# Substitutions in a nanobody against a Synergistota thiamine-binding domain

The surface covered by this nanobody is mostly helical. It belongs to a thiamine-binding protein domain-containing protein from Synergistota, and it mixes leucine and valine side chains with polar and charged ones, notably glutamates.

Target sequence: MRDVEEMTTCQISFLPIESKNYKDDIKRVLSLIEESGLDLRTGDVSTTVKGSRELIWVLIRNIYETMDPGCRFVLDLKISNICGCG

Starting nanobody: QVQLVETGGGLVQAGGSLRLSCAASGRIFSSLNMAWFRQAPGTEREFVALITRKGSTNYADSVKGRFVISRDNDKNMAYLQMNSLKSEDTAIYYCGAALVTSGSGGISPRFVVYWGQGTQVTVSS

Numbering runs sequentially along each chain rather than following an antibody scheme. The site comprises target residues L32, E35, S36, E54, L55, V58, L59, R61, N62, E65 and T66 in helices, and V4, G37 and S52 in loops. Nothing here is measured in a laboratory: the structures are computed, and each effect is judged from the predicted interface. Every substitution is in the nanobody, and each mutant is compared with the template, the best design so far.

## V100H

V100 lies in CDR3. Its contacts are unknown, because the starting nanobody cannot be placed reliably on the target.

Histidine here is predicted to strengthen binding, and the mutant becomes the template. H100 rests against target L32, E35 and N62, hydrogen bonding to the L32 backbone and to N62. An imidazole ring offers both a flat packing surface and polar nitrogens, which probably suits this mixed patch.

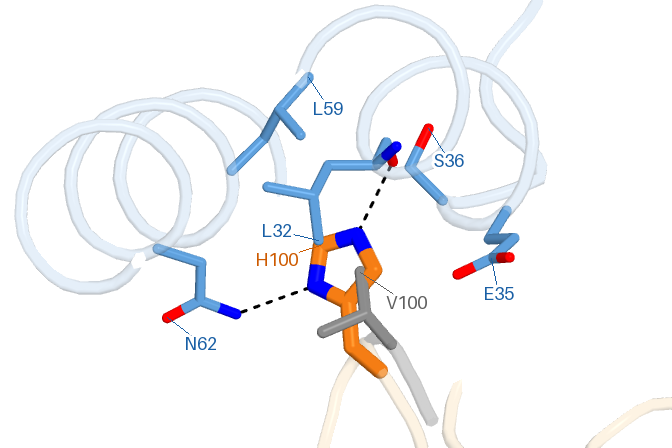
V100H near target L32, E35, S36, L59 and N62, with the old side chain gray, the new one orange and target residues blue. Only one of the repeated predictions is pictured each time, with dashes for its possible hydrogen bonds; the discussion ignores those that don't recur across predictions.

## L99S

The neighboring L99 lies against target S36, V58 and L59. Shortening it to serine is predicted to weaken binding greatly, so leucine stays. The mutant has no dependable placement, plausibly because a small polar side chain cannot cover the hydrophobic surface of V58 and L59.

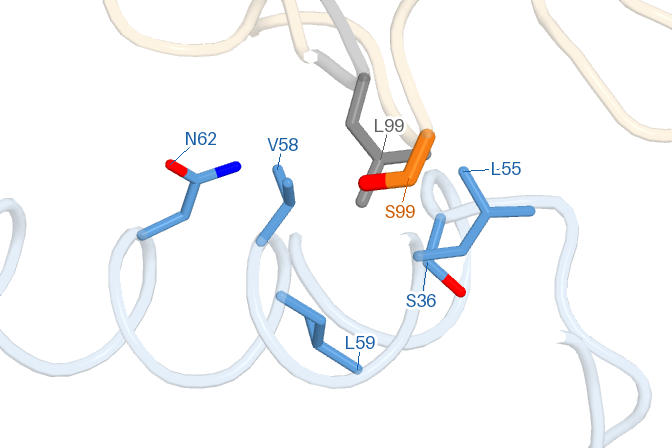
L99S with target S36, L55, V58, L59 and N62.

## L32V and R110N

The nanobody's own L32, in CDR1, grazes target L55, while R110 in CDR3 lightly meets target R61 and E65. Together, the substitutions bring a steep fall in predicted binding and are discarded. The binding geometry becomes uncertain. Such marginal contacts explain little, and either substitution could be responsible.

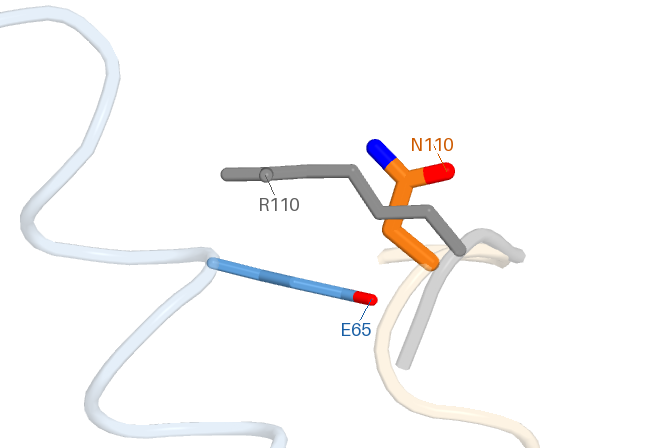
R110N beside target E65, with the mutant laid onto the earlier design's pose.

## S31Q and V113A

S31 in CDR1 just reaches target L55, and V113 in CDR3 sits against target V58. This pair is predicted to strengthen binding substantially, and both enter the template.

Q31 now packs against L55, and A113 keeps the V58 contact. Nanobody R110 also gains a salt bridge to target E65 and a hydrogen bond to its backbone. Glutamine's longer reach may help, or alanine may let CDR3 settle closer; this mutant cannot separate the two.

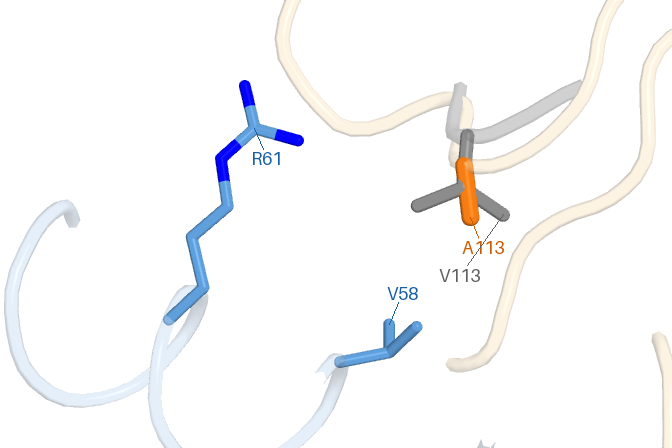
V113A with target V58 and R61.

## N33H, S104G and I107T

N33 in CDR1, and S104 and I107 in CDR3, have no lasting contact with the target. Changing all three is predicted to weaken binding severely, and the template is retained. No trustworthy complex emerges. The contacts offer no explanation, although altered loop conformation is a possibility.

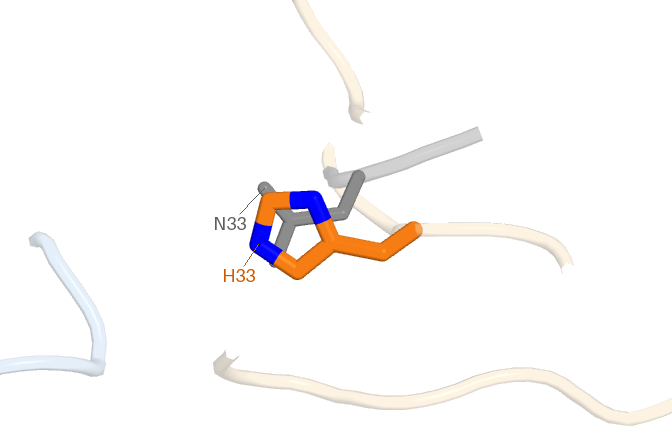
N33H, with no target residue close enough to be drawn.

## S56D

S56 in CDR2 does not engage the target. Aspartate leaves predicted binding essentially unchanged and is not adopted. D56 also stays clear of the target, which probably explains why its charge is tolerated. Nanobody R110 loses its hydrogen bond to the target E65 backbone at no evident cost.

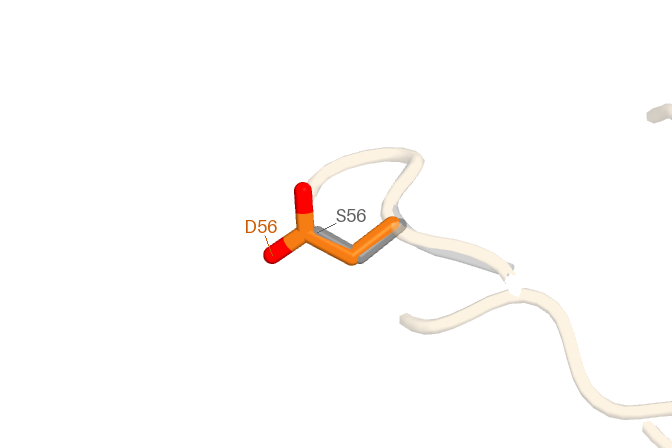
S56D, with no target residue near enough to show.

## L32I, R110I and A113I

In the template, nanobody L32 brushes target L55, R110 makes its salt bridge and hydrogen bond with target E65, and A113 meets target V58. With isoleucine at all three positions, binding is predicted to be much weaker, so none is kept.

I32 and I113 retain the old contacts, while I110 gives up E65 and hydrogen bonds through its backbone to target R61. New packing, of nanobody R53 against target S36 and H100 against target L59, does not compensate. The lost charge or added bulk at position 113 could contribute, but neither is isolated.

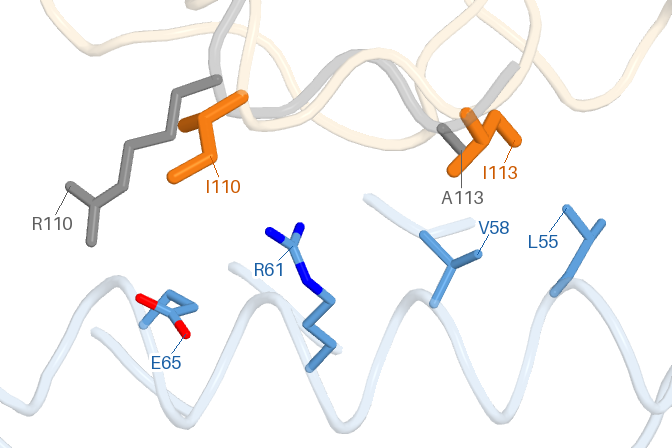
R110I and A113I with target L55, V58, R61 and E65.

## Y114P

Y114 in CDR3 hydrogen bonds to target E54. Proline is predicted to weaken binding sharply and is rejected.

P114 makes no consistent contact, and the nanobody shifts. Its I28 moves from target L55 to E6, M7 and S52, its Q31 also leaves L55, and its Q1 loses a backbone hydrogen bond to E54. Proline removes the tyrosine side chain and constrains the backbone, either of which might unseat the loop.

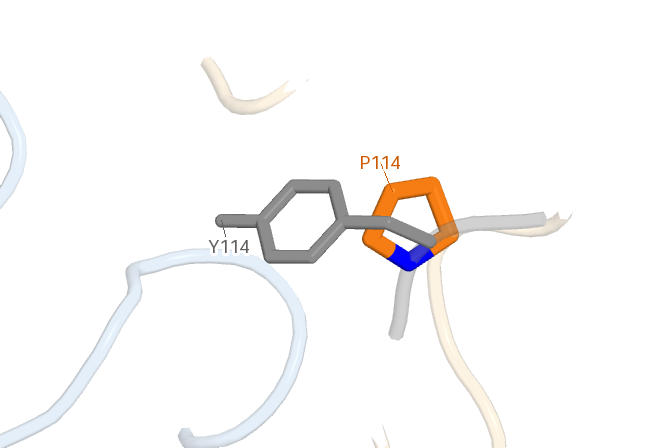
Y114P, with the old binder laid onto the new pose and no target residue close enough to be drawn.

## I28F, F111H and Y114T

I28 in CDR1 contacts target L55, F111 in CDR3 lies against target N62 and E65, and Y114 bonds to target E54. A large loss of binding is predicted for this mutant, leaving the template in place.

F28 reaches target S52 as well as L55, and nanobody L99 gains contact with L55. However, H111 only skims target R61 and N62, T114 is disengaged, and R110 loses its bonds to E65. Both replacements of Y114 lose the E54 bond, hinting that it matters, though here the blame cannot be assigned.

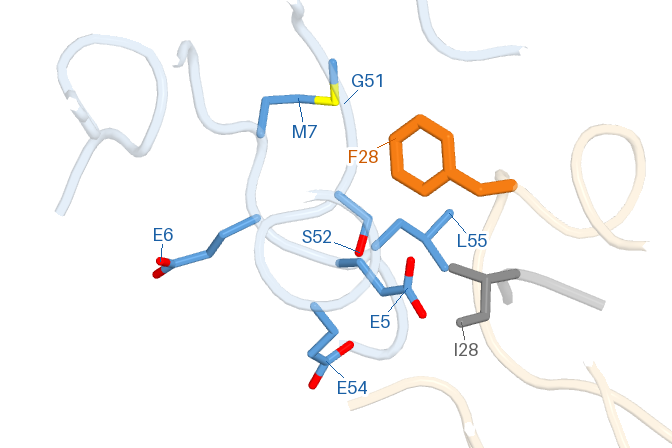
I28F with nearby target residues, including S52, E54 and L55.

## N33H, S108L and F111L

Neither N33 nor CDR3 residue S108 holds a contact with the target, whereas F111 meets target N62 and E65. The combination is predicted to strengthen binding, and all three are carried forward.

H33 and L108 remain off the interface, and L111 packs against N62. Nanobody R110 exchanges its E65 interactions for a backbone hydrogen bond to target R61, so the salt bridge appears dispensable. Leucine may fit beside the helix more easily than phenylalanine, but indirect effects of the other substitutions are equally possible. N33H is evidently acceptable in this company.

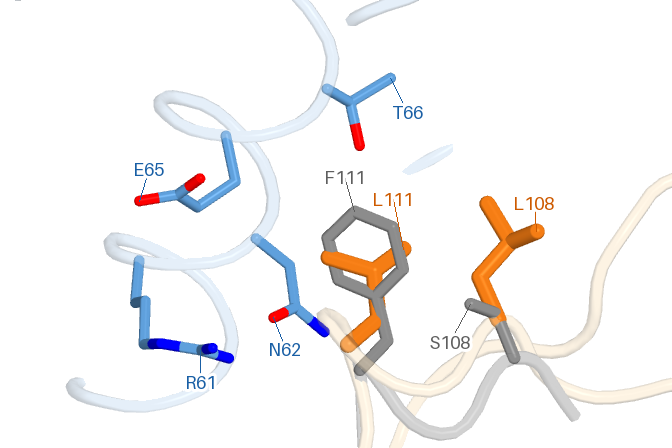
F111L and S108L with target R61, N62, E65 and T66.

## G106A

G106 in CDR3 has no persistent partner on the target. Alanine makes little difference to predicted binding, and glycine is retained. A106 makes no contact either, so the loop seems to have room for a methyl group without profiting from it.

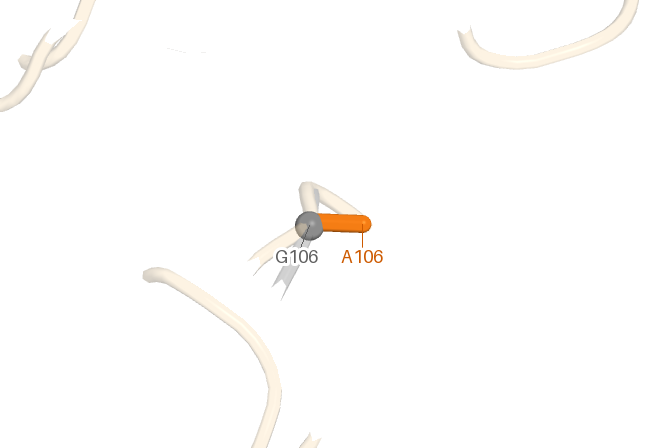
G106A, with no target residue within drawing range.

## H100V

H100 packs against target L32, E35 and N62 and hydrogen bonds to the L32 backbone and N62. Restoring the original valine is predicted to weaken binding greatly, so histidine remains.

V100 touches the same residues but makes none of the hydrogen bonds. Because packing survives in this single substitution, the result suggests that histidine's polar interactions supply much of its advantage.

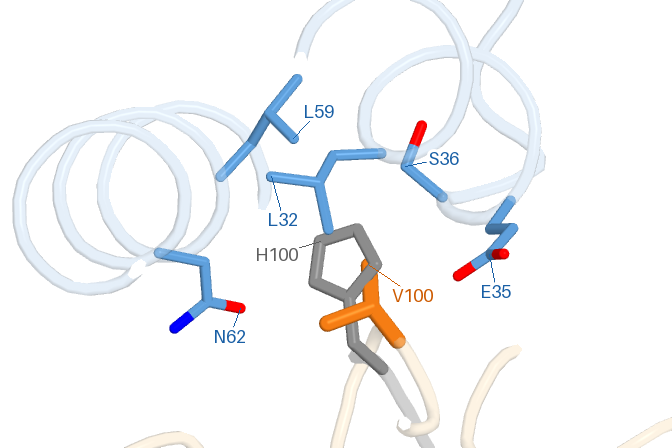
H100V with target L32, E35, S36, L59 and N62.

## R27Y

R27 in CDR1 rests against target V4. Predicted binding drops steeply with tyrosine, which is not kept, and the nanobody loses its well-defined placement. The V4 contact alone hardly explains this. Arginine's flexibility, or its positive charge near a glutamate-rich region, may be important.

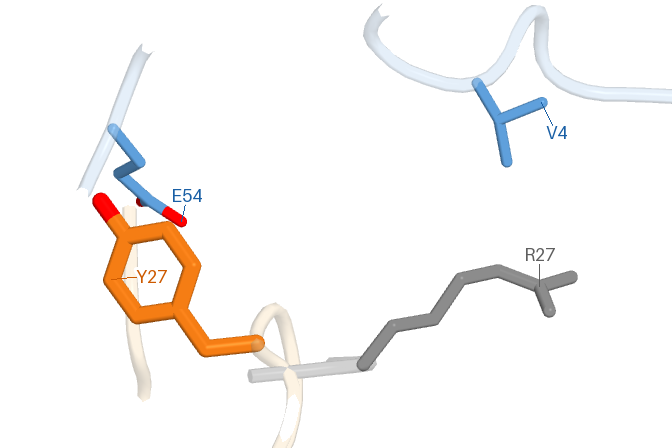
R27Y with target V4 and E54, the mutant laid onto the earlier design's pose.

## I28F

I28, now changed alone, lies against target E54 and L55. Phenylalanine is predicted to weaken binding, and isoleucine stays. F28 preserves those contacts and adds target S52, so touching more residues does not ensure a better interface. The rigid ring may simply fit less well.

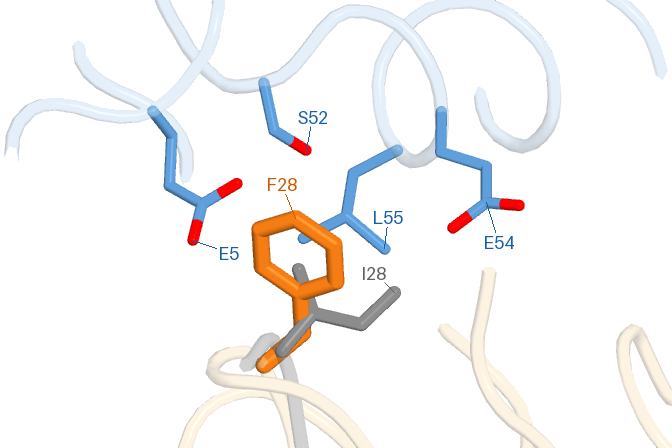
I28F with target E5, S52, E54 and L55.

## R53Y and L111I

R53 in CDR2 hydrogen bonds to the backbone of target E35 and S36, and L111 sits against target N62. The double substitution is predicted to weaken binding considerably and is set aside.

Y53 disengages, and I111 makes only glancing contact with target R61, N62 and T66. Nanobody Q1 loses its bond to target E54, and H100 its packing against target E35. Arginine suits backbone carbonyls, so its loss is a plausible cause, but so is isoleucine's different branching.

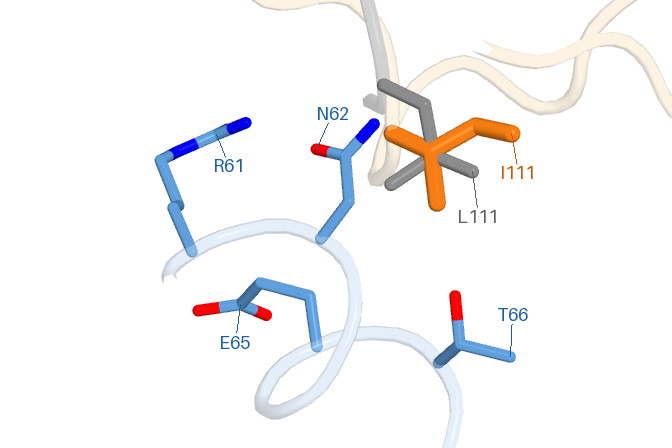
L111I with target R61, N62, E65 and T66.

## S104G and R110K

S104 stands apart from the target, while R110 hydrogen bonds through its backbone to target R61. Predicted binding is about the same for this mutant, and the template stands.

G104 makes no contact. K110 keeps the R61 bond, as expected of a main-chain interaction, and adds one to the target E65 backbone without apparent benefit. With N33H and S104G each tolerated elsewhere, suspicion for their earlier triple mutant falls on I107T, although the templates differ.

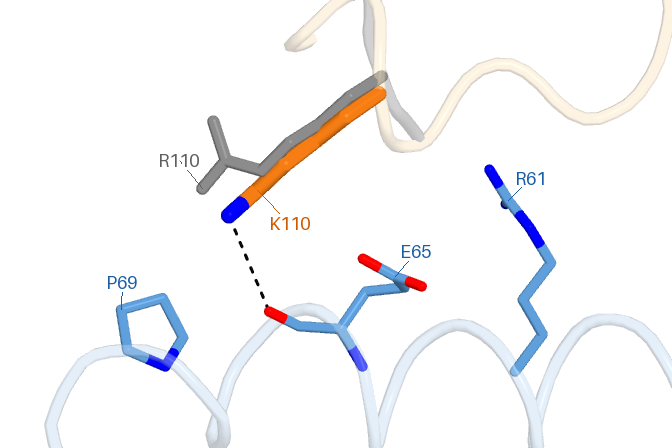
R110K with target R61, E65 and P69.

## L99F and A113R

L99 covers target S36, V58 and L59, and A113 also meets V58. Enlarging both is predicted to weaken binding drastically, so neither substitution is retained. The complex can no longer be modelled with confidence. Crowding around V58 is a reasonable inference, though either side chain could cause it.

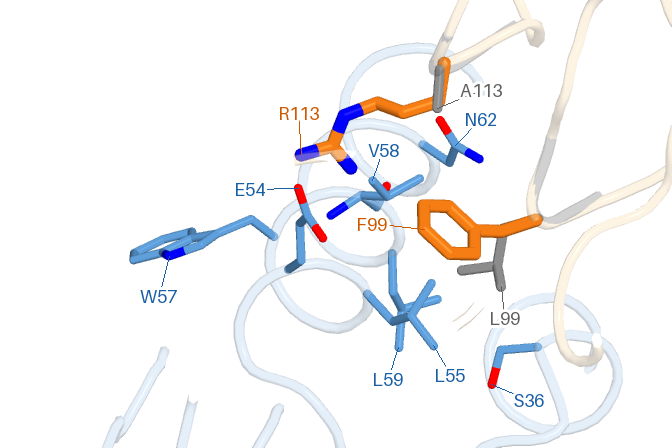
L99F and A113R near target S36, L55, V58 and L59, with the mutant laid onto the earlier design's pose.

## S104G, P109Q and R110K

S104 and P109 in CDR3 lack regular target contacts, and R110 has its backbone bond to target R61. These substitutions have no appreciable effect on predicted binding and are not carried forward. G104 and Q109 stay off the target, and K110 only brushes R61 and E65. This stretch seems to contribute little through any one hydrogen bond.

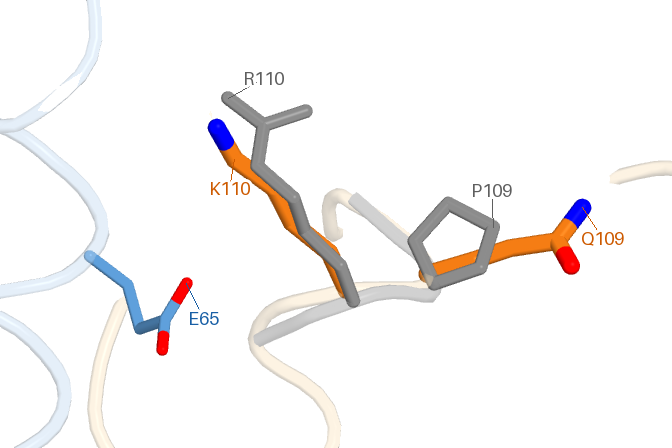
R110K and P109Q with target E65.

## Q31Y, H100V and L111F

Q31 lies against target L55, H100 packs and hydrogen bonds around target L32 and N62, and L111 contacts N62. The mutant is predicted to bind far more weakly, and the template is unchanged. Its position on the target is unresolved. H100V alone is already very costly, so little can be concluded about the other two.

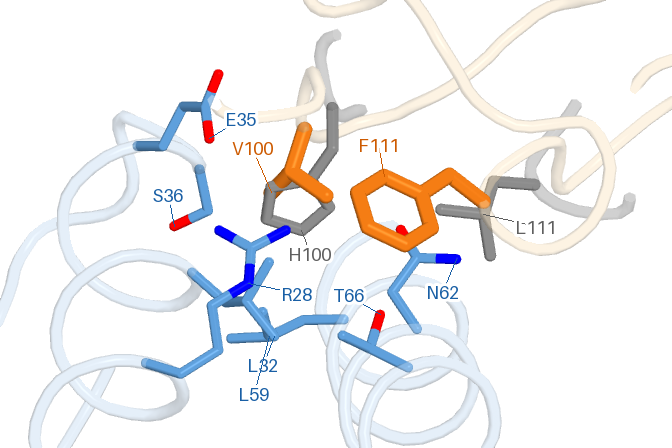
H100V and L111F near target L32, E35, N62 and T66.

## What this surface favors

The best design carries S31Q, N33H, V100H, S108L, F111L and V113A. It is predicted to bind much more strongly than the starting nanobody, with moderate confidence in the modelled interface.

Final nanobody: QVQLVETGGGLVQAGGSLRLSCAASGRIFSQLHMAWFRQAPGTEREFVALITRKGSTNYADSVKGRFVISRDNDKNMAYLQMNSLKSEDTAIYYCGAALHTSGSGGILPRLVAYWGQGTQVTVSS

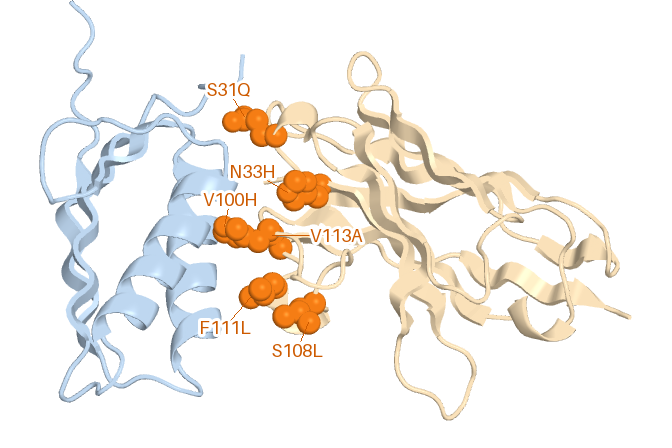
The final complex, with the target pale blue, the nanobody pale orange and side chains that differ from the start as orange spheres.

The predictions favor a CDR3 that pairs hydrophobic packing with well-placed hydrogen bonds. Leucine at 99 covers target V58 and L59, while histidine at 100 bonds to the target L32 backbone and N62. Leucine at 111 against target N62 and a small alanine at 113 against target V58 complete this center, although both are supported only in combination with other substitutions.

Around it, the models favor R27 against target V4, a compact I28 against target E54 and L55, and, less certainly, Q31 against target L55 and R53 at the backbone of target E35 and S36. The backbone of nanobody Q1 and V2 also bonds to target E54. Y114 is worth preserving, even though its own E54 bond is not among the final contacts.

Positions 56, 104, 106 and 109 tolerate the substitutions tried, as does 110 with lysine, but offer no predicted gain. The predictions argue against serine at 99, valine at 100, proline at 114, tyrosine at 27, phenylalanine at 28, and added bulk at 99 and 113 together.